Researcher: The target is leucine-rich repeat-containing protein 57 from Danio rerio.

Target sequence: MGNSALKAHLETSQKTGVFQLTGKGLTEFPEDLQKLTANLRTVDLSNNKIEELPAFIGSFQHLKSFTISCNKLTSLPNDIGKLKKLETLILNGNQLKQLPSSIGQLKSLRTLSLSGNQFKEFPSGLGTLRQLDVLDLSKNQIRVVPAEVAELQAIEINLNQNQISSVTQEVSRTPRLKVLRLEENCLELSSIPLSILTDSQVSLLSVEGNLFEVKKMRDLEGYDKYMERFTATKKKFA

Starting minibinder: MSKEFEKVFKKVEKYFKKDGLPLNEDKFKKIVYELYKEYKDSVSGSKAALVSFLARQAMVEVFRE

Modeller: The structures and binding effects discussed here are all computed predictions, not measurements.

Researcher: What does mutating the binder's Arg64 to Gln, in helix 3, do?

Modeller: The modelled interface deteriorates, so the starting design remains the baseline. Arg64 forms a salt bridge with target Asp133 but lies near the positive Arg110 and Arg176. Gln rests against target Ile155 instead. Losing the bridge may cost more than relieving the repulsion saves.

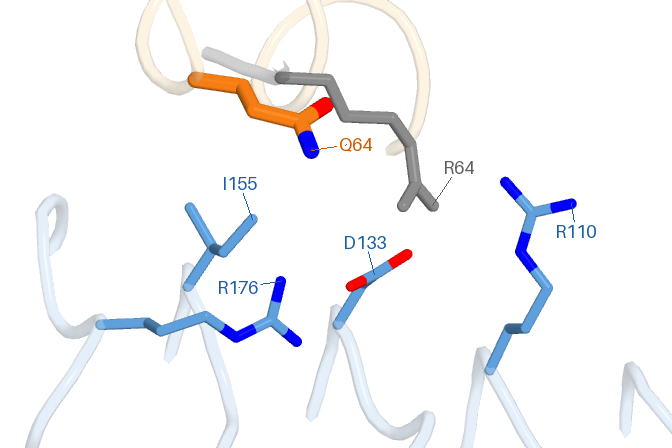
Binder Arg64 to Gln near target Arg110, Asp133, Ile155 and Arg176, with the old side chain gray, the new one orange and target residues blue. The close-ups each come from a single predicted structure, whose polar contacts are dashed; the text goes by what most predictions agree on, which may be fewer bonds.

Researcher: And Ser42 to His, in helix 2?

Modeller: Predicted affinity hardly changes, and Ser stays. His keeps the contact with target Thr42, reaches Val18, and switches its backbone hydrogen bond from Ser65 to Thr67. Binder Arg56 loses a salt bridge to target Asp136, perhaps offsetting the added packing.

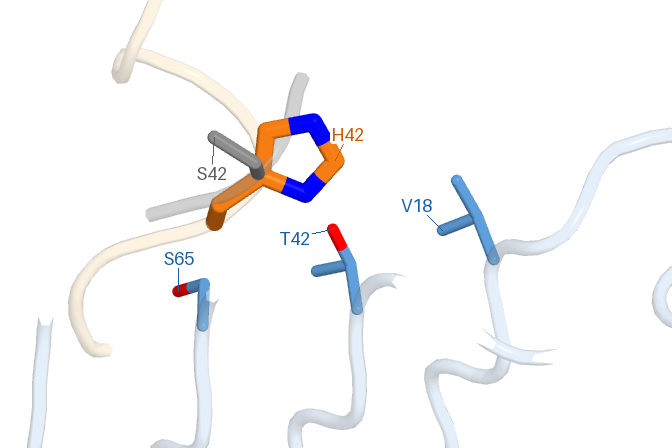
Binder Ser42 to His beside target Val18, Thr42 and Ser65.

Researcher: What about Lys27 to Asn with Ser42 to Lys, both in helix 2?

Modeller: The pair is predicted to be harmful. Position 27 trades a hydrogen bond to the backbone of target Lys236 for one to Ala238, while Lys42 only grazes target Thr42. The binder shifts, and its Asn24 loses a backbone hydrogen bond with target Phe237. Neither mutation can be blamed alone.

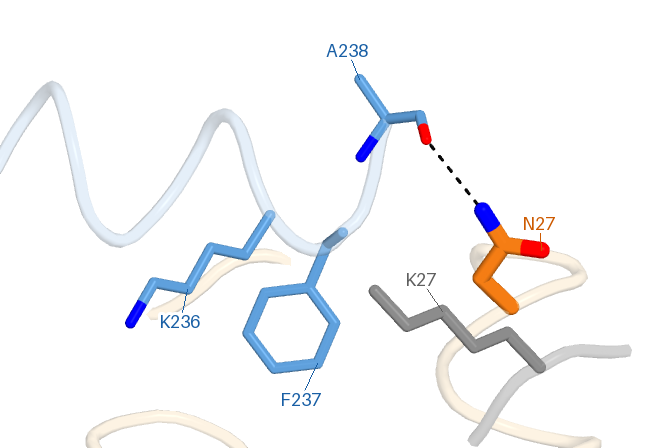
Binder Lys27 to Asn near target Lys236, Phe237 and Ala238.

Researcher: How does Val60 to Arg, in helix 3, fare?

Modeller: The predicted effect is strongly negative. Val60 lies against target Asp133, but with Arg the binder cannot be placed reliably, so its new contacts are unknown. A long, charged side chain may not fit where compact Val does.

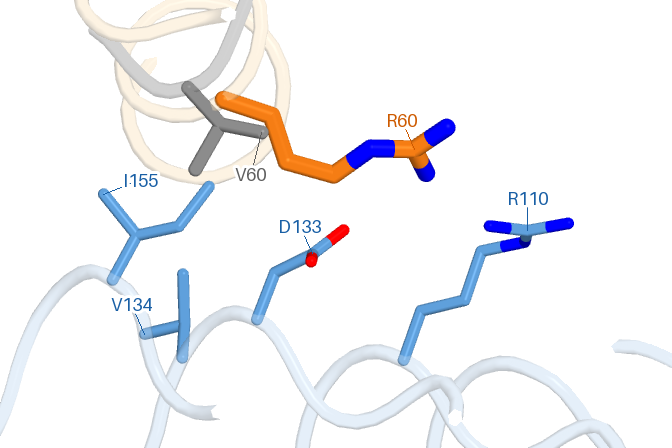
Binder Val60 to Arg with target Arg110, Asp133, Val134 and Ile155.

Researcher: Suppose two loop residues change, Leu23 to Tyr and Ser44 to Arg?

Modeller: Together they are predicted to be harmless, without enough benefit to be kept. Tyr meets target Phe237 as Leu does. Arg contacts target Val18, whereas Ser only brushes Gln20 and Asp44. Binder Leu21 and Pro22 gain packing, but Asn24 loses its backbone hydrogen bond, possibly an even trade.

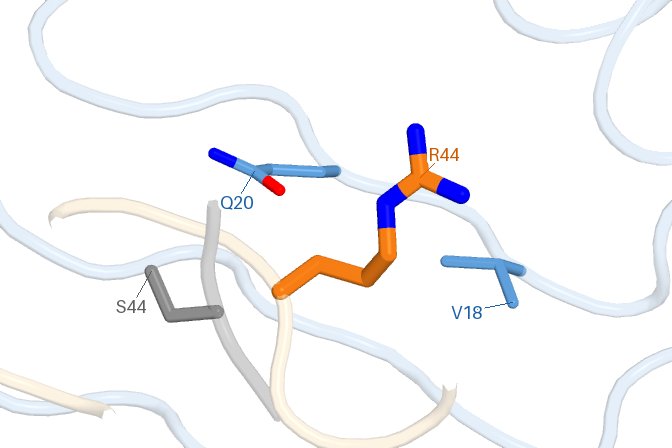
Binder Ser44 to Arg near target Val18 and Gln20, with the old binder overlaid on the new pose.

Researcher: What happens with Phe63 to Leu, in helix 3?

Modeller: Predicted affinity increases greatly, and this design becomes the baseline. Leu keeps Phe's contacts with target Ile155, Lys178 and Phe237, gives up Val179 and Thr233, and hydrogen bonds through its backbone to Lys178. Binder Met59 now reaches target Phe237, and binder Val60 reaches target Ile155. In this setting, the smaller hydrophobic side chain may let the helix settle better.

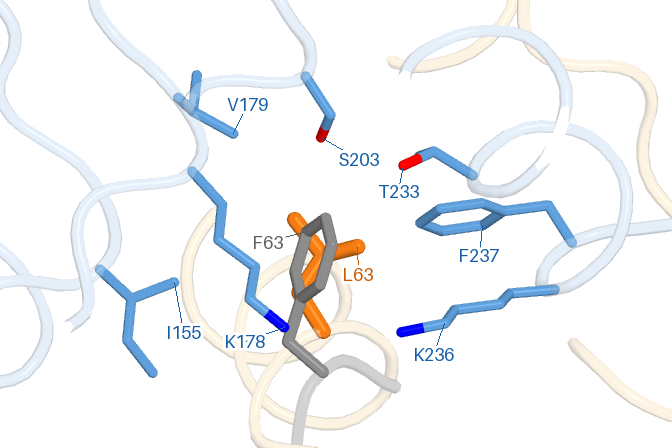
Binder Phe63 to Leu among target Ile155, Lys178, Val179, Thr233 and Phe237.

Researcher: And Lys27 to Glu, in helix 2?

Modeller: The modelled interface improves, so Glu27 joins Leu63 in the baseline. Lys donates a hydrogen bond to the backbone of target Lys236, whereas Glu has no lasting target contact. Binder Leu63 also loses its packing against target Lys178. These contacts don't explain the gain.

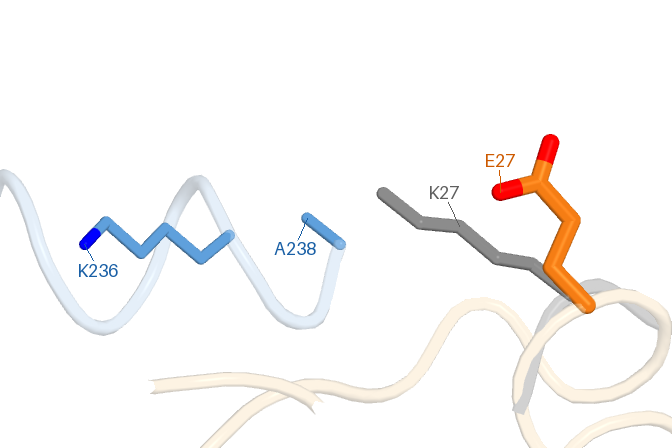
Binder Lys27 to Glu near target Lys236 and Ala238.

Researcher: What about Ser42 to Val in helix 2, with Glu65 to Gln at the binder's C-terminus?

Modeller: This design is predicted to bind more tightly, and both mutations enter the baseline. Where Ser touches target Thr42, Val sits against Ser65 and makes a backbone hydrogen bond to Thr67. Glu65 has no steady partner, but Gln's backbone bonds to target Lys236. Binder Leu63 also gains packing against target Ile155 and Lys178. Either mutation, or both, could be responsible.

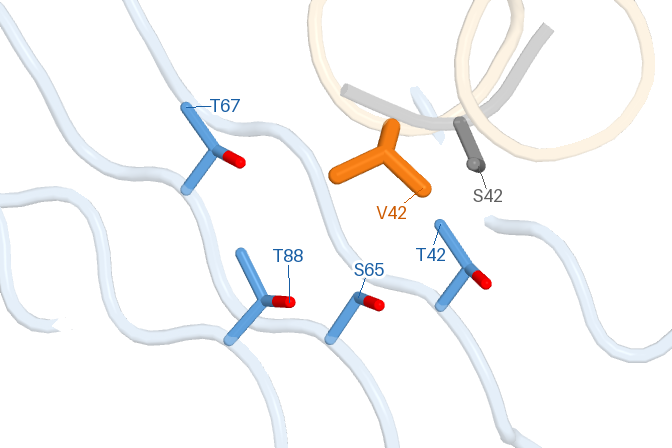
Binder Ser42 to Val beside target Thr42, Ser65, Thr67 and Thr88.

Researcher: How does Leu63 to Trp, in helix 3, compare?

Modeller: Predicted affinity decreases sharply, so Leu stays. Trp reaches target Val179, Ser203, Leu204 and Thr233, but loses Ile155, Phe237 and the backbone bond to Lys178. Binder Phe16 and Leu21 also leave target Phe237. The bulky ring probably disrupts the packing around that residue.

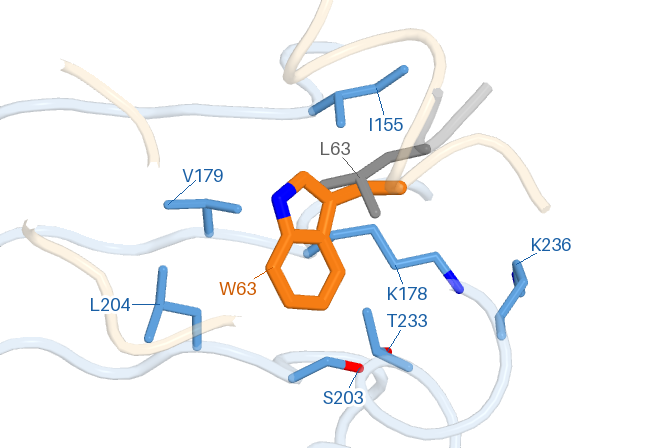
Binder Leu63 to Trp among target Ile155, Lys178, Val179, Ser203, Leu204 and Thr233.

Researcher: And Asp41 to Gly, in helix 2?

Modeller: The predicted effect is negative. The backbone hydrogen bond to target Gln20 survives, but neighbouring binder Val42 loses its hold on target Ser65 and Thr67. Glycine's flexibility may loosen this end of the helix.

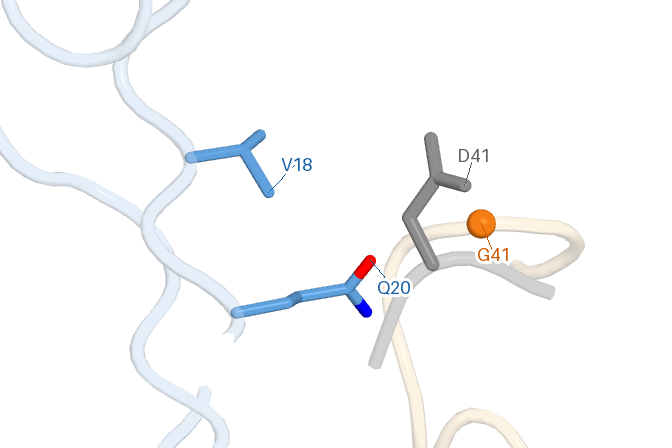
Binder Asp41 to Gly near target Val18 and Gln20.

Researcher: What does Met59 to Leu do in helix 3?

Modeller: It is predicted to be neutral, and Met is retained. Both side chains contact target Val179 and Phe237, suggesting that either hydrophobic residue serves. Elsewhere, binder Gln65 gains contact with target Lys236, while binder Phe28 loses target Phe237.

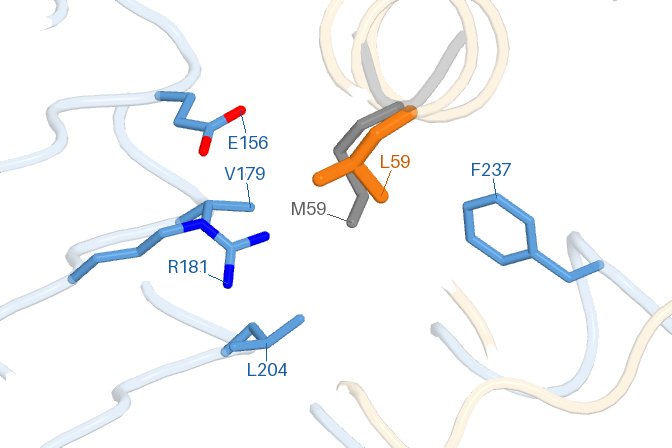
Binder Met59 to Leu with target Val179, Leu204 and Phe237.

Researcher: How about Glu6 to Leu in helix 1, with Leu23 to Val in the following loop?

Modeller: The modelled interface is about as good as before, and the baseline stands. Position 6 has no persistent target contact either way. Val23 still touches target Phe237, so the shorter side chain seems sufficient.

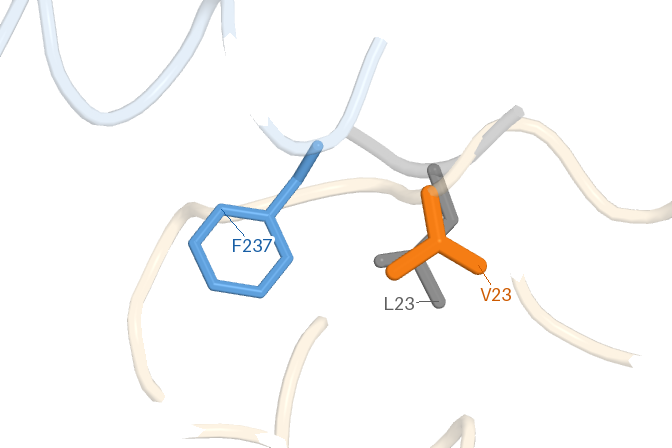
Binder Leu23 to Val beside target Phe237.

Researcher: And Asn24 to Met, in that same loop?

Modeller: The design is predicted to bind far more weakly. Asn24 pairs backbone to backbone with target Phe237 and rests on Ala238, while Met only skims Phe237. Binder Pro22 also loses its backbone bond with target Ala238. Met has the same backbone groups, so Asn presumably favors a loop shape that lines them up.

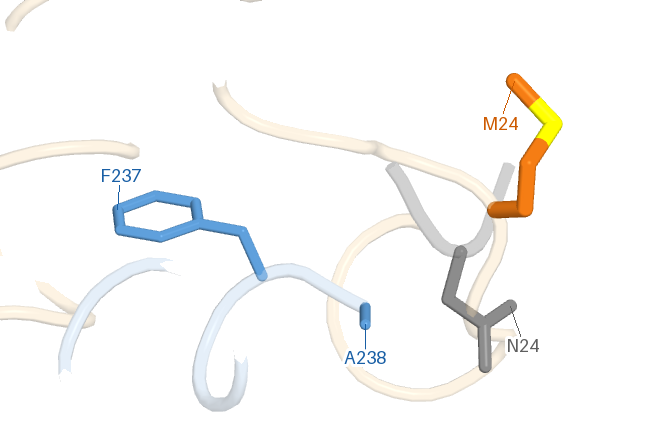
Binder Asn24 to Met near target Phe237 and Ala238.

Researcher: What follows from Val42 to Thr in helix 2, plus Leu63 to Val in helix 3?

Modeller: The modelled interface deteriorates badly. The more polar Thr loses Val42's backbone bond to target Thr67 and scarcely meets Ser65. Val63 holds on to target Lys178 but misses Ile155 and Phe237, perhaps because it is too short. Both sites lose contacts, and their shares can't be separated.

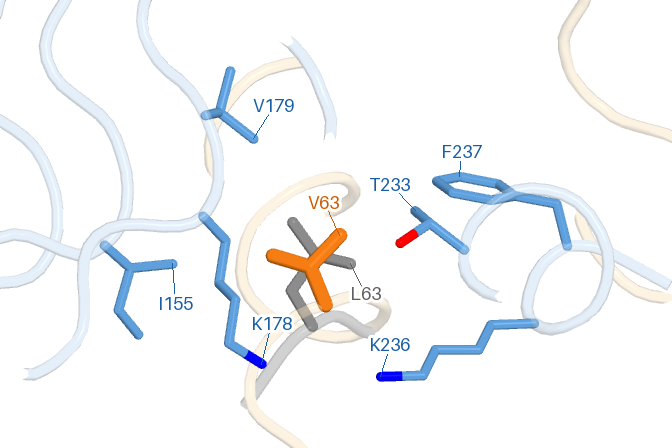
Binder Leu63 to Val among target Ile155, Lys178 and Phe237.

Researcher: And Phe16 to Ser, in helix 1?

Modeller: That is predicted to be harmful. Phe16 lies against target Phe237, whereas small, polar Ser makes no stable contact. Binder Met59 also loses target Val179. The likely cost is reduced hydrophobic packing.

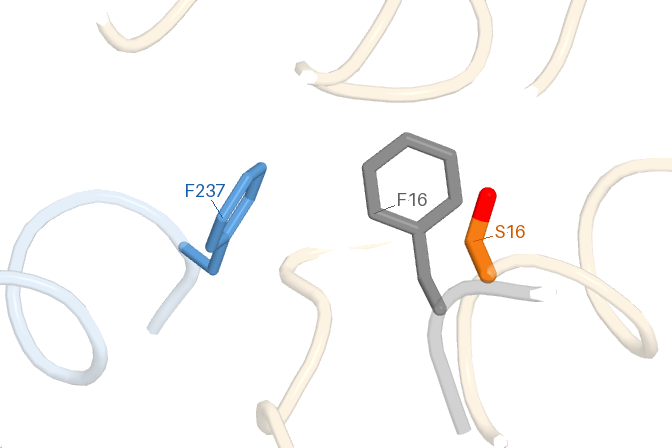
Binder Phe16 to Ser beside target Phe237.

Researcher: What about its neighbour in that helix, Lys17 to Glu?

Modeller: Predicted affinity decreases steeply. Neither residue holds a target contact, so there is no direct explanation. Binder Phe16 and Leu21 lose target Phe237 and Phe230 respectively, and binder Asp19 ends up near the similarly charged target Glu183. The charge reversal may act indirectly, by altering how this region sits.

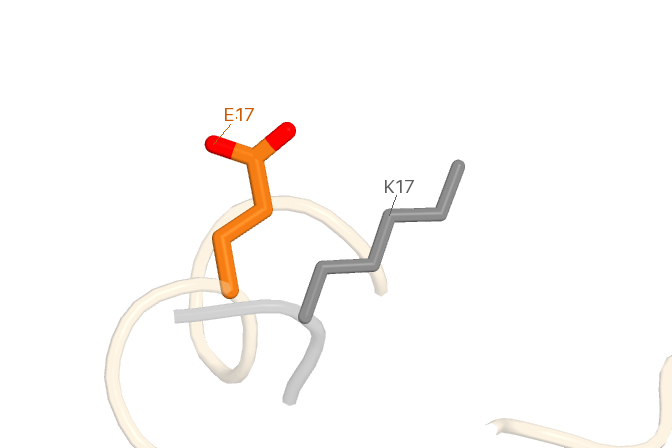
Binder Lys17 to Glu, with no target residue close enough to be drawn.

Researcher: How does Ser44 to Tyr fare, in the loop after helix 2?

Modeller: The design is predicted to bind more weakly. Ser hydrogen bonds to target Asp44 through both backbone and side chain. Tyr keeps only the backbone bond and leans on target Ile90, while binder Asp41 loses its bond to target Gln20. The added packing apparently doesn't repay the lost polar contacts.

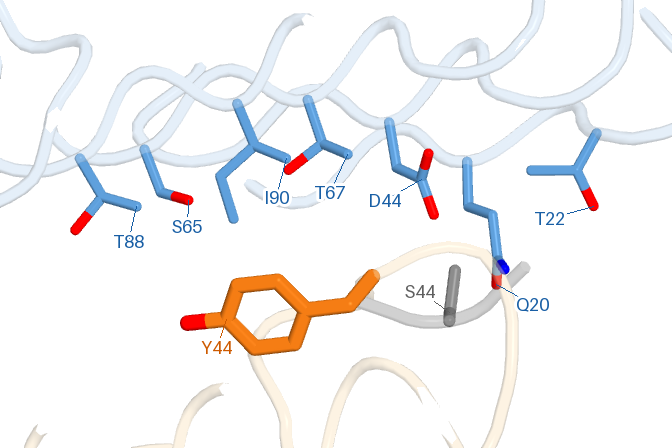
Binder Ser44 to Tyr near target Gln20, Asp44, Ser65 and Ile90.

Researcher: And Pro22 to Asp, in the loop after helix 1?

Modeller: It is predicted to be harmless but no advance, so Pro stays. Pro contacts target Lys234 and shares a backbone hydrogen bond with Ala238, while Asp makes only glancing contact with these and Phe237. The contacts don't show why that loss is tolerated.

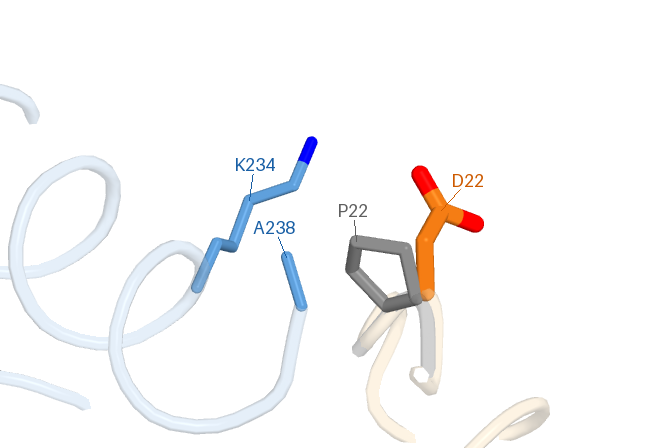
Binder Pro22 to Asp near target Lys234 and Ala238.

Researcher: What about Arg56 to Gln with Leu63 to Phe, both in helix 3?

Modeller: Predicted affinity is roughly unchanged, and neither is kept. Gln retains contact with target Val134, swaps Arg's salt bridge with Glu156 for a hydrogen bond to Asp136, and removes a positive charge near Arg181. Phe loses target Ile155 and Phe237 but reaches Val179, Ser203, Leu204 and Thr233. Given Leu's earlier advantage, Gln56 may compensate, or Phe may cost less in this baseline.

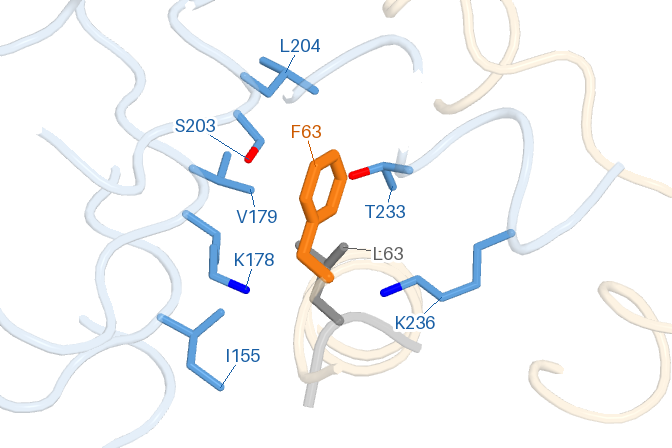
Binder Leu63 to Phe among target Ile155, Lys178, Val179, Ser203, Leu204 and Thr233.

Researcher: Which design comes out best overall?

Modeller: The one carrying Lys27 to Glu, Ser42 to Val, Phe63 to Leu and Glu65 to Gln. It is predicted to bind far more tightly than the start, with a confidently modelled interface.

Its sequence is: MSKEFEKVFKKVEKYFKKDGLPLNEDEFKKIVYELYKEYKDVVSGSKAALVSFLARQAMVEVLRQ

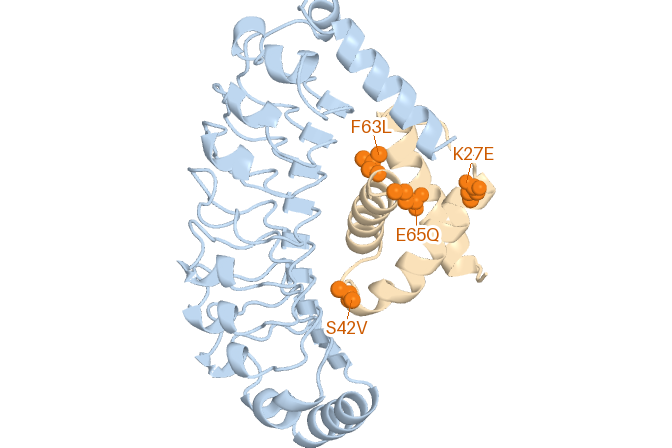
The whole final complex, with the target pale blue, the binder pale orange and side chains that differ from the start as orange spheres.

Researcher: So what does this target want from a binder?

Modeller: The predictions favor a hydrophobic cluster around target Phe237, supplied by binder Phe16, Leu21, Leu23, Phe28, Met59, Val62 and Leu63. Medium-sized Leu at 63, spanning target Ile155, Lys178 and Phe237, brings the clearest gain. Positions 23 and 59 tolerate other hydrophobic residues, and compact Val suits 60.

They also favor well-placed hydrogen bonds: binder Asn24 pairing with the backbone of target Phe237, and small, polar Ser44 meeting target Asp44. Binder Val42 and Gln65 are favored as a pair, and Arg64 offers a positive partner for target Asp133.

The binder changes they discourage are Trp at 63, Arg at 60, Met at 24, Ser at 16, Gly at 41, Tyr at 44 and Gln at 64, along with Thr42 paired with Val63 and Asn27 paired with Lys42. Residues without steady target contacts matter too: the predictions favor Glu over Lys at binder position 27, but strongly favor Lys over Glu at 17.